The target is a bacterial cytidine deaminase.

Target sequence: MEKEKLVRAAYQAKEFSYAPYSNFHVGAALLGESGRVYLGCNIENAAFSPTNCAERTAVFKAVSEGERKFKAIALAGDKEEYLTPCGVCRQVMAEFCDPGDFQVICAKNETDFRVYTLQELFPEGFSPENL

Starting nanobody, numbered sequentially along the chain: EVQLVESGGGLVQPGRSLTLSCAASGFTVDNNLMTWYRQAPGKQRELVAFILYSQIGYADSVKGRFTISRDNAKNSIYLQMNSLRPEDTALYYCAALPLSFDYDLEARDYWGQGTQVTVSS

The predicted pose of the binder on its target:
């Protein structure tokens, strides 16, 4: 999968963000091992803590459809900054992938993005292998 | 060669319905992100609806009135537009973002020429 395609899909997903409290909109495009792409956006909640990140929305959609192995995820936000996932979302992604292989594509814009492995963003992370 | 051909536009009265079609060639609509956009005179192009597998989304301004659908046998997508309003007047475009590797397509959106929808008395 070309990384540019996944980033563009993440920007489209951002258009459906529900962010009335922060006004910061995030889209995510998750590539499964099947080759399928799952779209997600952030979904805020008035109580704040039930807020669901774009990454988690995409992952939970995919898992709910029976896919549990992932290759890459692209993230797109409102700012011209390379958008990285929060710690909770890094933990959620670590449940379903090999951190050394899973790519996190952090977009600044549709043509300018950085690629990390999950291991680079979440060194020494807790995973099922720690149990 | 990728081609997207929209049809079904026209002049209709407020409150009426219209169905737009987008026939695709050079790739399949089933595995790729298909989107309807529209552009009214003097305004920016805006997203109306998208479909990717079973994932469907609508702009707030059309939610509940418009329905996107896909027919894999005809390699086409549709936009059923009900309860049309004067503000729905626009040039409607079909667009594709290829996400599959089956066709060696460029990492960009592909666009049709558009079909005009005019809603007026």
């Amino acid at each position: 999968m070309e990384k540019e395609k996944l980033v563009r899909a993440a920007y489209q997903a951002k258009e459906f963000s529900y962010a009335p409290y922060s006004n910061f909109h995030v889209g995510a495009a998750l590539l499964g091992e099947s080759g399928r792409v799952y779209l997600g956006c952030n979904i805020e909640n008035a109580a704040f803590s039930p807020t669901n990140c774009a990454e988690r929305t995409a992952v939970f959609k995919a898992v709910s459809e029976g896919e549990r192995k992932f290759k890459a995820i692209a993230l797109a936000g409102d700012k011209e900054e390379y958008l990285t996932p929060c710690g909770v979302c890094r933990q959620v992604m670590a449940e379903f992938c090999d951190p050394g292989d899973f790519q996190v594509i952090c977009a600044k814009n549709e043509t300018d993005f950085r690629v990390y492995t999950l291991q680079e963003l979440f060194p020494e992370g807790f995973s099922p292998e720690n149990l | 060669e990728v081609q997207l051909v929209e049809s079904g536009g026209g002049l209709v009265q407020p409150g009426r319905s219209l169905t737009l079609s987008c026939a695709a060639s050079g790739f399949t609509v089933d595995n790729n992100l298909m989107t309807w956009y529209r552009q009214a005179p003097g305004k920016q192009r805006e997203l109306v609806a998208f479909i990717l597998y079973s994932q469907i989304g609508y702009a707030d301004s059309v939610k509940g009135r418009f329905t996107i659908s896909r027919d894999n046998a005809k390699n086409s997508i549709y936009l059923q537009m009900n309860s049309l309003r004067p503000e729905d007047t626009a040039l409607y475009y079909c667009a594709a973002l290829p996400l599959s590797f089956d066709y060696d397509l460029e990492a960009r959106d592909y666009w049709g020429q558009g079909t005009q929808v005019t809603v007026s008395s």

The structures and changes in binding described here are all computed predictions, not measurements.

The first trial makes the double mutation L97D/L99I in the binder's CDR3, and predicted binding is greatly reduced. In the starting design, L97 rests against R8 and A9 of a target helix, and L99 against target K5 and V37. The variant has no reliable modelled pose. Burying a carboxylate in place of leucine is a likely cost, but its effect cannot be separated from that of L99I. The starting design remains the current lead.

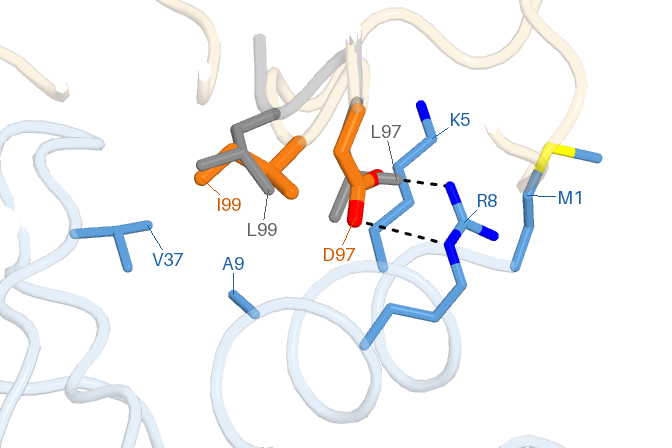
L97D/L99I beside target K5, R8, A9 and V37, with old side chains in gray, new ones in orange and target residues in blue. Throughout, dashed lines are the polar contacts of just the one model drawn; only those that persist from model to model count as bonds in the text.

L99Y, tried alone, ranks far worse than the current lead. Again the binder cannot be placed with confidence. The space that leucine fills between target K5 and V37 is probably ill suited to a larger, rigid ring.

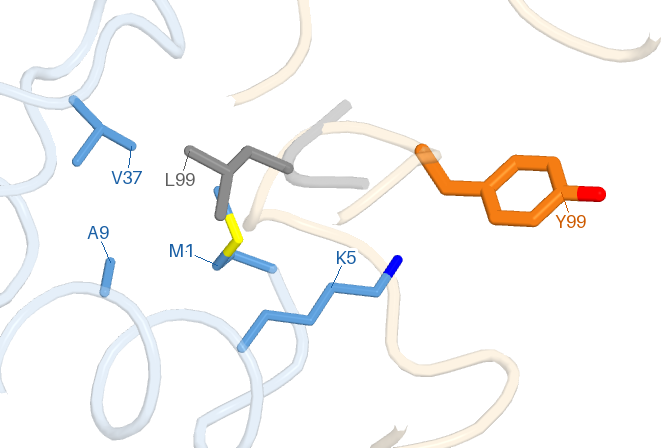
L99Y laid onto the earlier design's pose, with target M1, K5, A9 and V37.

With T35A/Y58F, predicted affinity is much lower. Binder T35 forms a hydrogen bond to target Q12, whereas binder Y58 only grazes target F16. Each mutation removes a hydroxyl, and loss of the bond to Q12 is the more obvious suspect, although the variant gives no dependable pose to check this against.

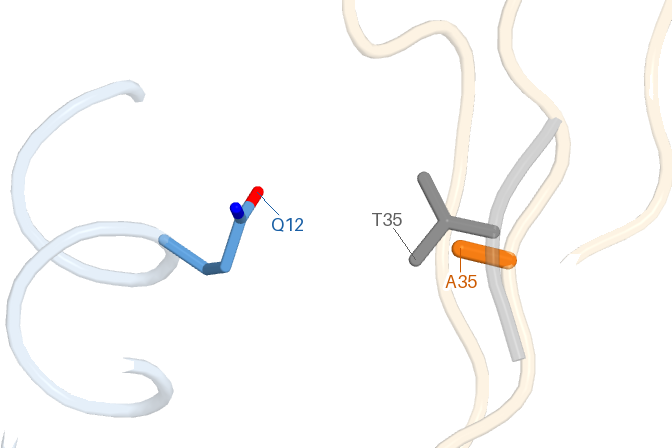
T35A beside target Q12.

F101W leaves predicted binding essentially unchanged. The binder's phenylalanine makes marginal contact with target E2, while tryptophan lies against target M1, E2 and L31. The broader contact brings no evident benefit, and the mutation is not kept.

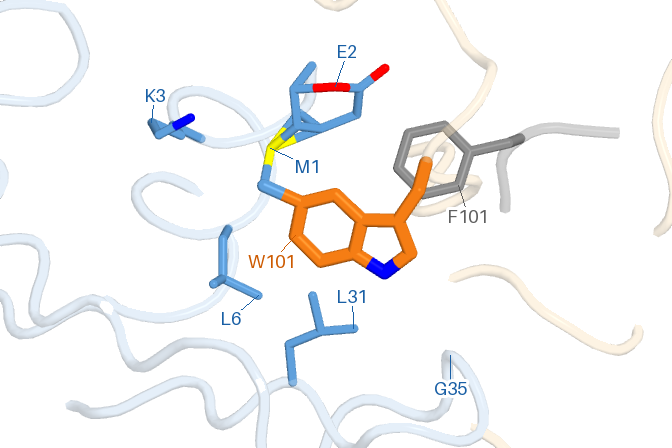
F101W with target M1, E2, K3, L6, L31 and G35.

The next trial, Y103E, is expected to enhance affinity. Neither side chain has a lasting contact with the target. Elsewhere, target R8 gives up its salt bridge to binder D109 and gains a hydrogen bond to the backbone of binder A107. The loop may settle differently, but the contacts offer no direct explanation. This variant becomes the current lead.

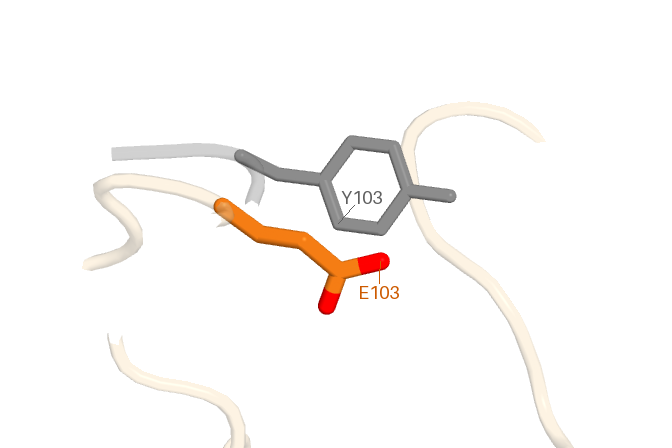
Y103E, with no target residue near enough to be shown.

L33H, made on this background, sharply lowers predicted affinity. Histidine sits against target Q12 as leucine does, but Q12 loses its hydrogen bond to binder T35 and its contact with binder L47, bonding instead to binder Y37. A polar ring seems to disturb the arrangement around this glutamine, and L33 is retained.

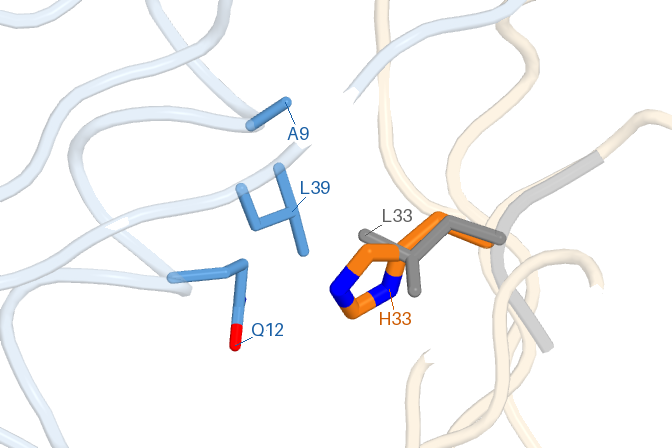
L33H with target A9, Q12 and L39.

The CDR2 pair Y53D/Q55L ranks far worse. In the current lead, both residues engage a target strand: Y53 lies along R36 and V37 and hydrogen-bonds to the V37 backbone, while Q55 bonds to the backbone of V37 and L39 and also touches target K61. No trustworthy pose emerges for the variant. Leucine cannot reproduce the amide's hydrogen bonds, which may account for part of the loss.

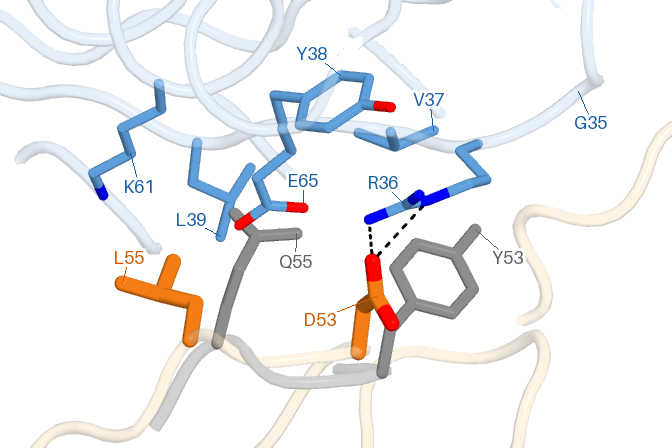
Y53D/Q55L with target G35 to L39, K61 and E65.

Predicted binding is reduced by D102Y. This binder position makes no persistent contact with the target before or after, so the cause is unclear. The salt bridge from binder D109 to target R8 returns, showing that its presence alone does not mark a better design.

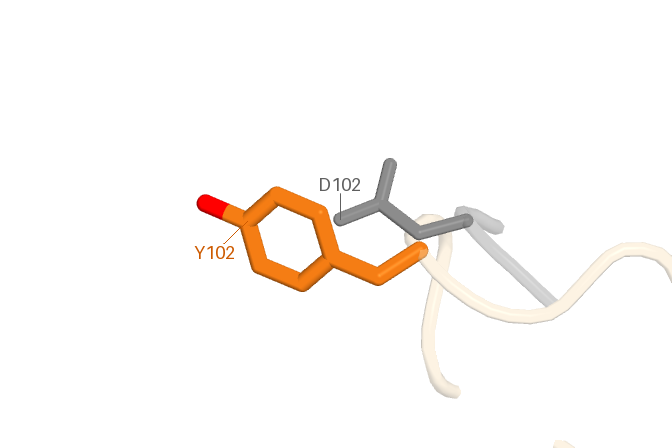
D102Y, with no target residue within drawing distance.

Y53K/Q55Y is expected to reduce affinity substantially. The hydrogen bonds from these binder positions to the backbone of target V37 and L39 are again at stake, and the modelled placement becomes uncertain. Lysine and tyrosine can both donate hydrogen bonds, but perhaps lack the geometry this strand requires. Either mutation could be responsible, and neither is kept.

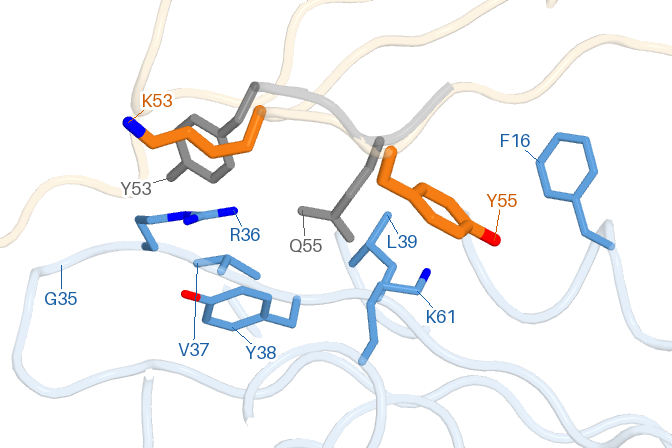
Y53K/Q55Y with target F16, G35 to L39 and K61.

Y53W on its own ranks about level with the current lead. Tryptophan stays against target R36 but lacks tyrosine's contact with target V37, including the backbone hydrogen bond. That bond therefore appears dispensable, which casts suspicion on the Q55 replacements in the earlier pairs without proving the case. The current lead keeps Y53.

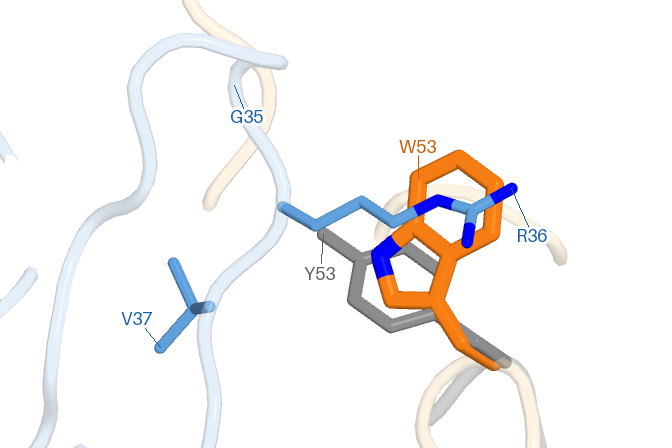
Y53W beside target G35, R36 and V37.

Predicted affinity is lower with T35E. Glutamate still hydrogen-bonds to target Q12, but Q12 gains a bond to binder Y37 and loses contact with binder L47, as it does with L33H. Keeping a hydrogen bond is apparently not enough: the short, neutral threonine may hold the glutamine in a better position.

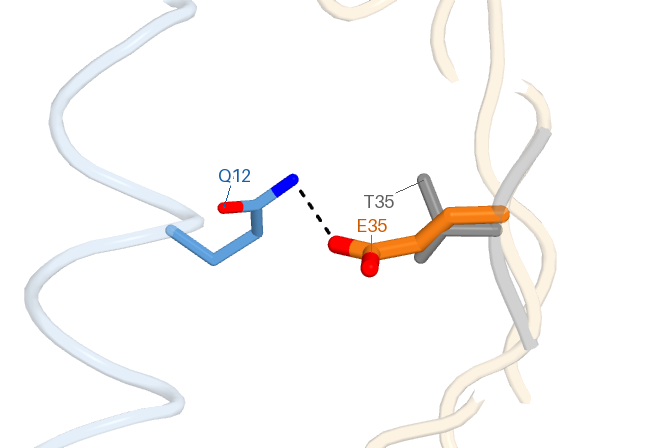
T35E beside target Q12.

S100N improves predicted binding. The backbone of binder S100 hydrogen-bonds to target K5, whereas N100 has no stable target contact. Its neighbours gain, however, with L99 reaching target A9 and F101 reaching target L6, while binder Y53 loses its hold on target V37. Better seating of the nonpolar CDR3 side chains is a plausible reason, though the A9 contact also appears in variants that bring no gain. S100N joins Y103E in the current lead.

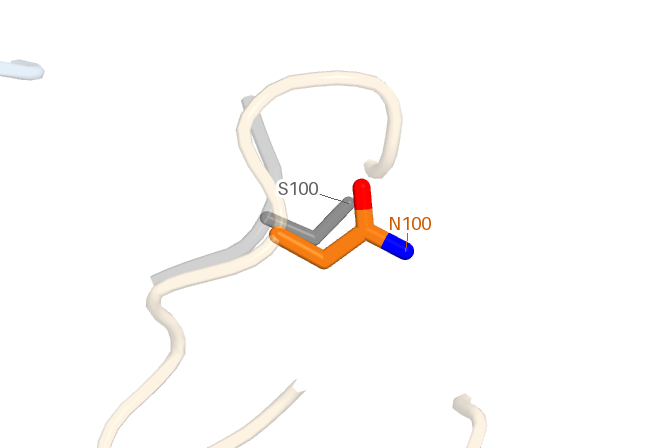
S100N, with no target residue close enough to appear.

With L33W, the design ranks far worse. Where leucine touches target Q12, tryptophan spreads across target A9, Q12, A13 and L39. Yet Q12 loses both its hydrogen bond to binder T35 and its contact with binder L47. Histidine causes the same losses, suggesting that a ring here disrupts the fit around Q12, however much surface it adds.

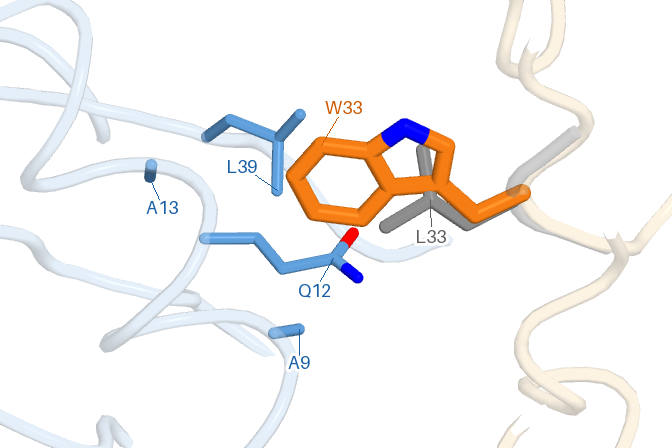
L33W with target A9, Q12, A13 and L39.

Y53N/E106D gives higher predicted affinity. Binder Y53 leans on target R36, while the smaller asparagine only brushes R36 and V37. Binder E106 skims target M1 and K5, and aspartate skims K5 alone. Binder Q55 also gains a hydrogen bond to target K61, which may help, although the same bond does not rescue L33W. Neither mutation can be credited separately, and both pass into the current lead.

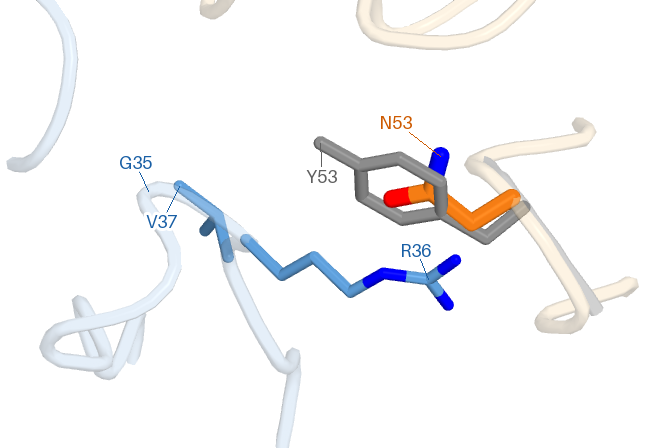
Y53N beside target G35, R36 and V37.

L52Q greatly reduces predicted binding. The binder's leucine covers the nonpolar side chains of target V37 and L39. Glutamine keeps contact with V37 and bonds to its backbone, but no longer reaches L39. Although binder N31 also gains a hydrogen bond to the backbone of target G35, the new polar interactions seem a poor exchange for leucine's hydrophobic fit.

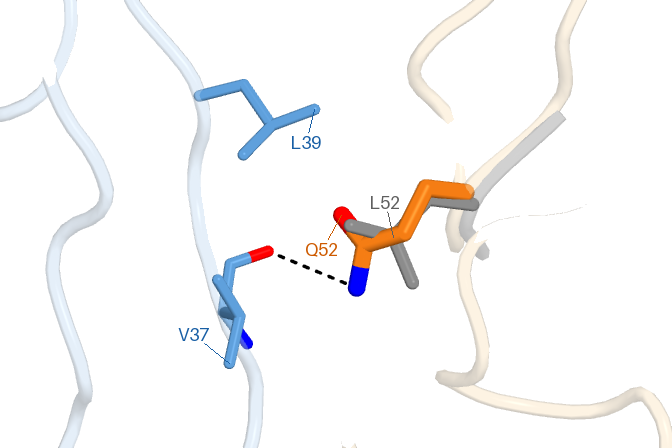
L52Q with target V37 and L39.

After D30E, predicted affinity is about the same. Neither acidic side chain at this CDR1 position stays in contact with the target, consistent with the extra methylene making little difference. The mutation is not adopted.

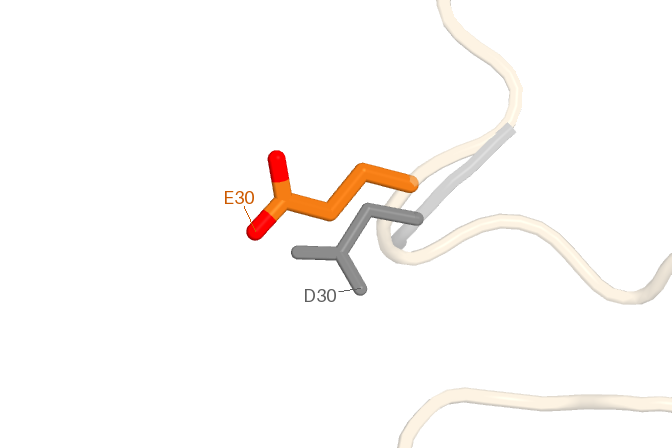
D30E, with no target residue in range to be drawn.

The best design overall carries Y53N/S100N/Y103E/E106D. It ranks far better than the starting nanobody, and its interface is predicted with confidence.

Final sequence: EVQLVESGGGLVQPGRSLTLSCAASGFTVDNNLMTWYRQAPGKQRELVAFILNSQIGYADSVKGRFTISRDNAKNSIYLQMNSLRPEDTALYYCAALPLNFDEDLDARDYWGQGTQVTVSS

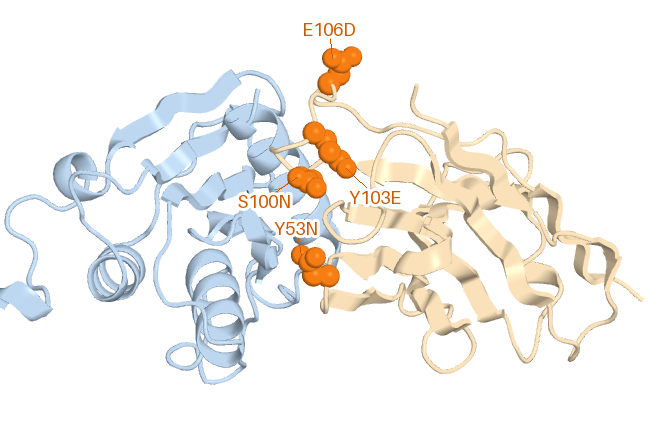
The final complex, with the target in pale blue, the binder in pale orange and the side chains that differ from the start as orange spheres.

The predictions favor a binder that covers both the target's N-terminal helix and the strand bearing V37 and L39. Along the helix, they favor leucines at binder positions 97 and 99, the former against target R8 and A9 and the latter against target K5, A9 and V37. An aromatic residue at 101 extends this surface over target E2, K5, L6 and L31, while the backbones of binder L105 and A107 hydrogen-bond to target K5 and R8, respectively. Target Q12 is best served by a short, neutral hydrogen-bonding partner, binder T35, flanked by aliphatic L33 and L47.

On the strand side, the favored arrangement places nonpolar binder F50 and L52 over target F16, V37 and L39. The amide of binder Q55 bonds to the strand backbone and to target K61, and binder S54 bonds to target E65. Of these supporting residues, L47, F50 and S54 are never varied, and Q55 and L97 only in pairs, so their preferences are less certain.

The predictions disfavor rings at binder positions 33 and 99, glutamate at 35, a polar replacement for L52, and the tested pairs that remove T35, Q55 or L97. Added surface or an added hydrogen bond is no guarantee of improvement. The gains in predicted affinity come from leaving the central contacts intact and placing polar or acidic side chains at the margins, where they have little or no direct contact with the target.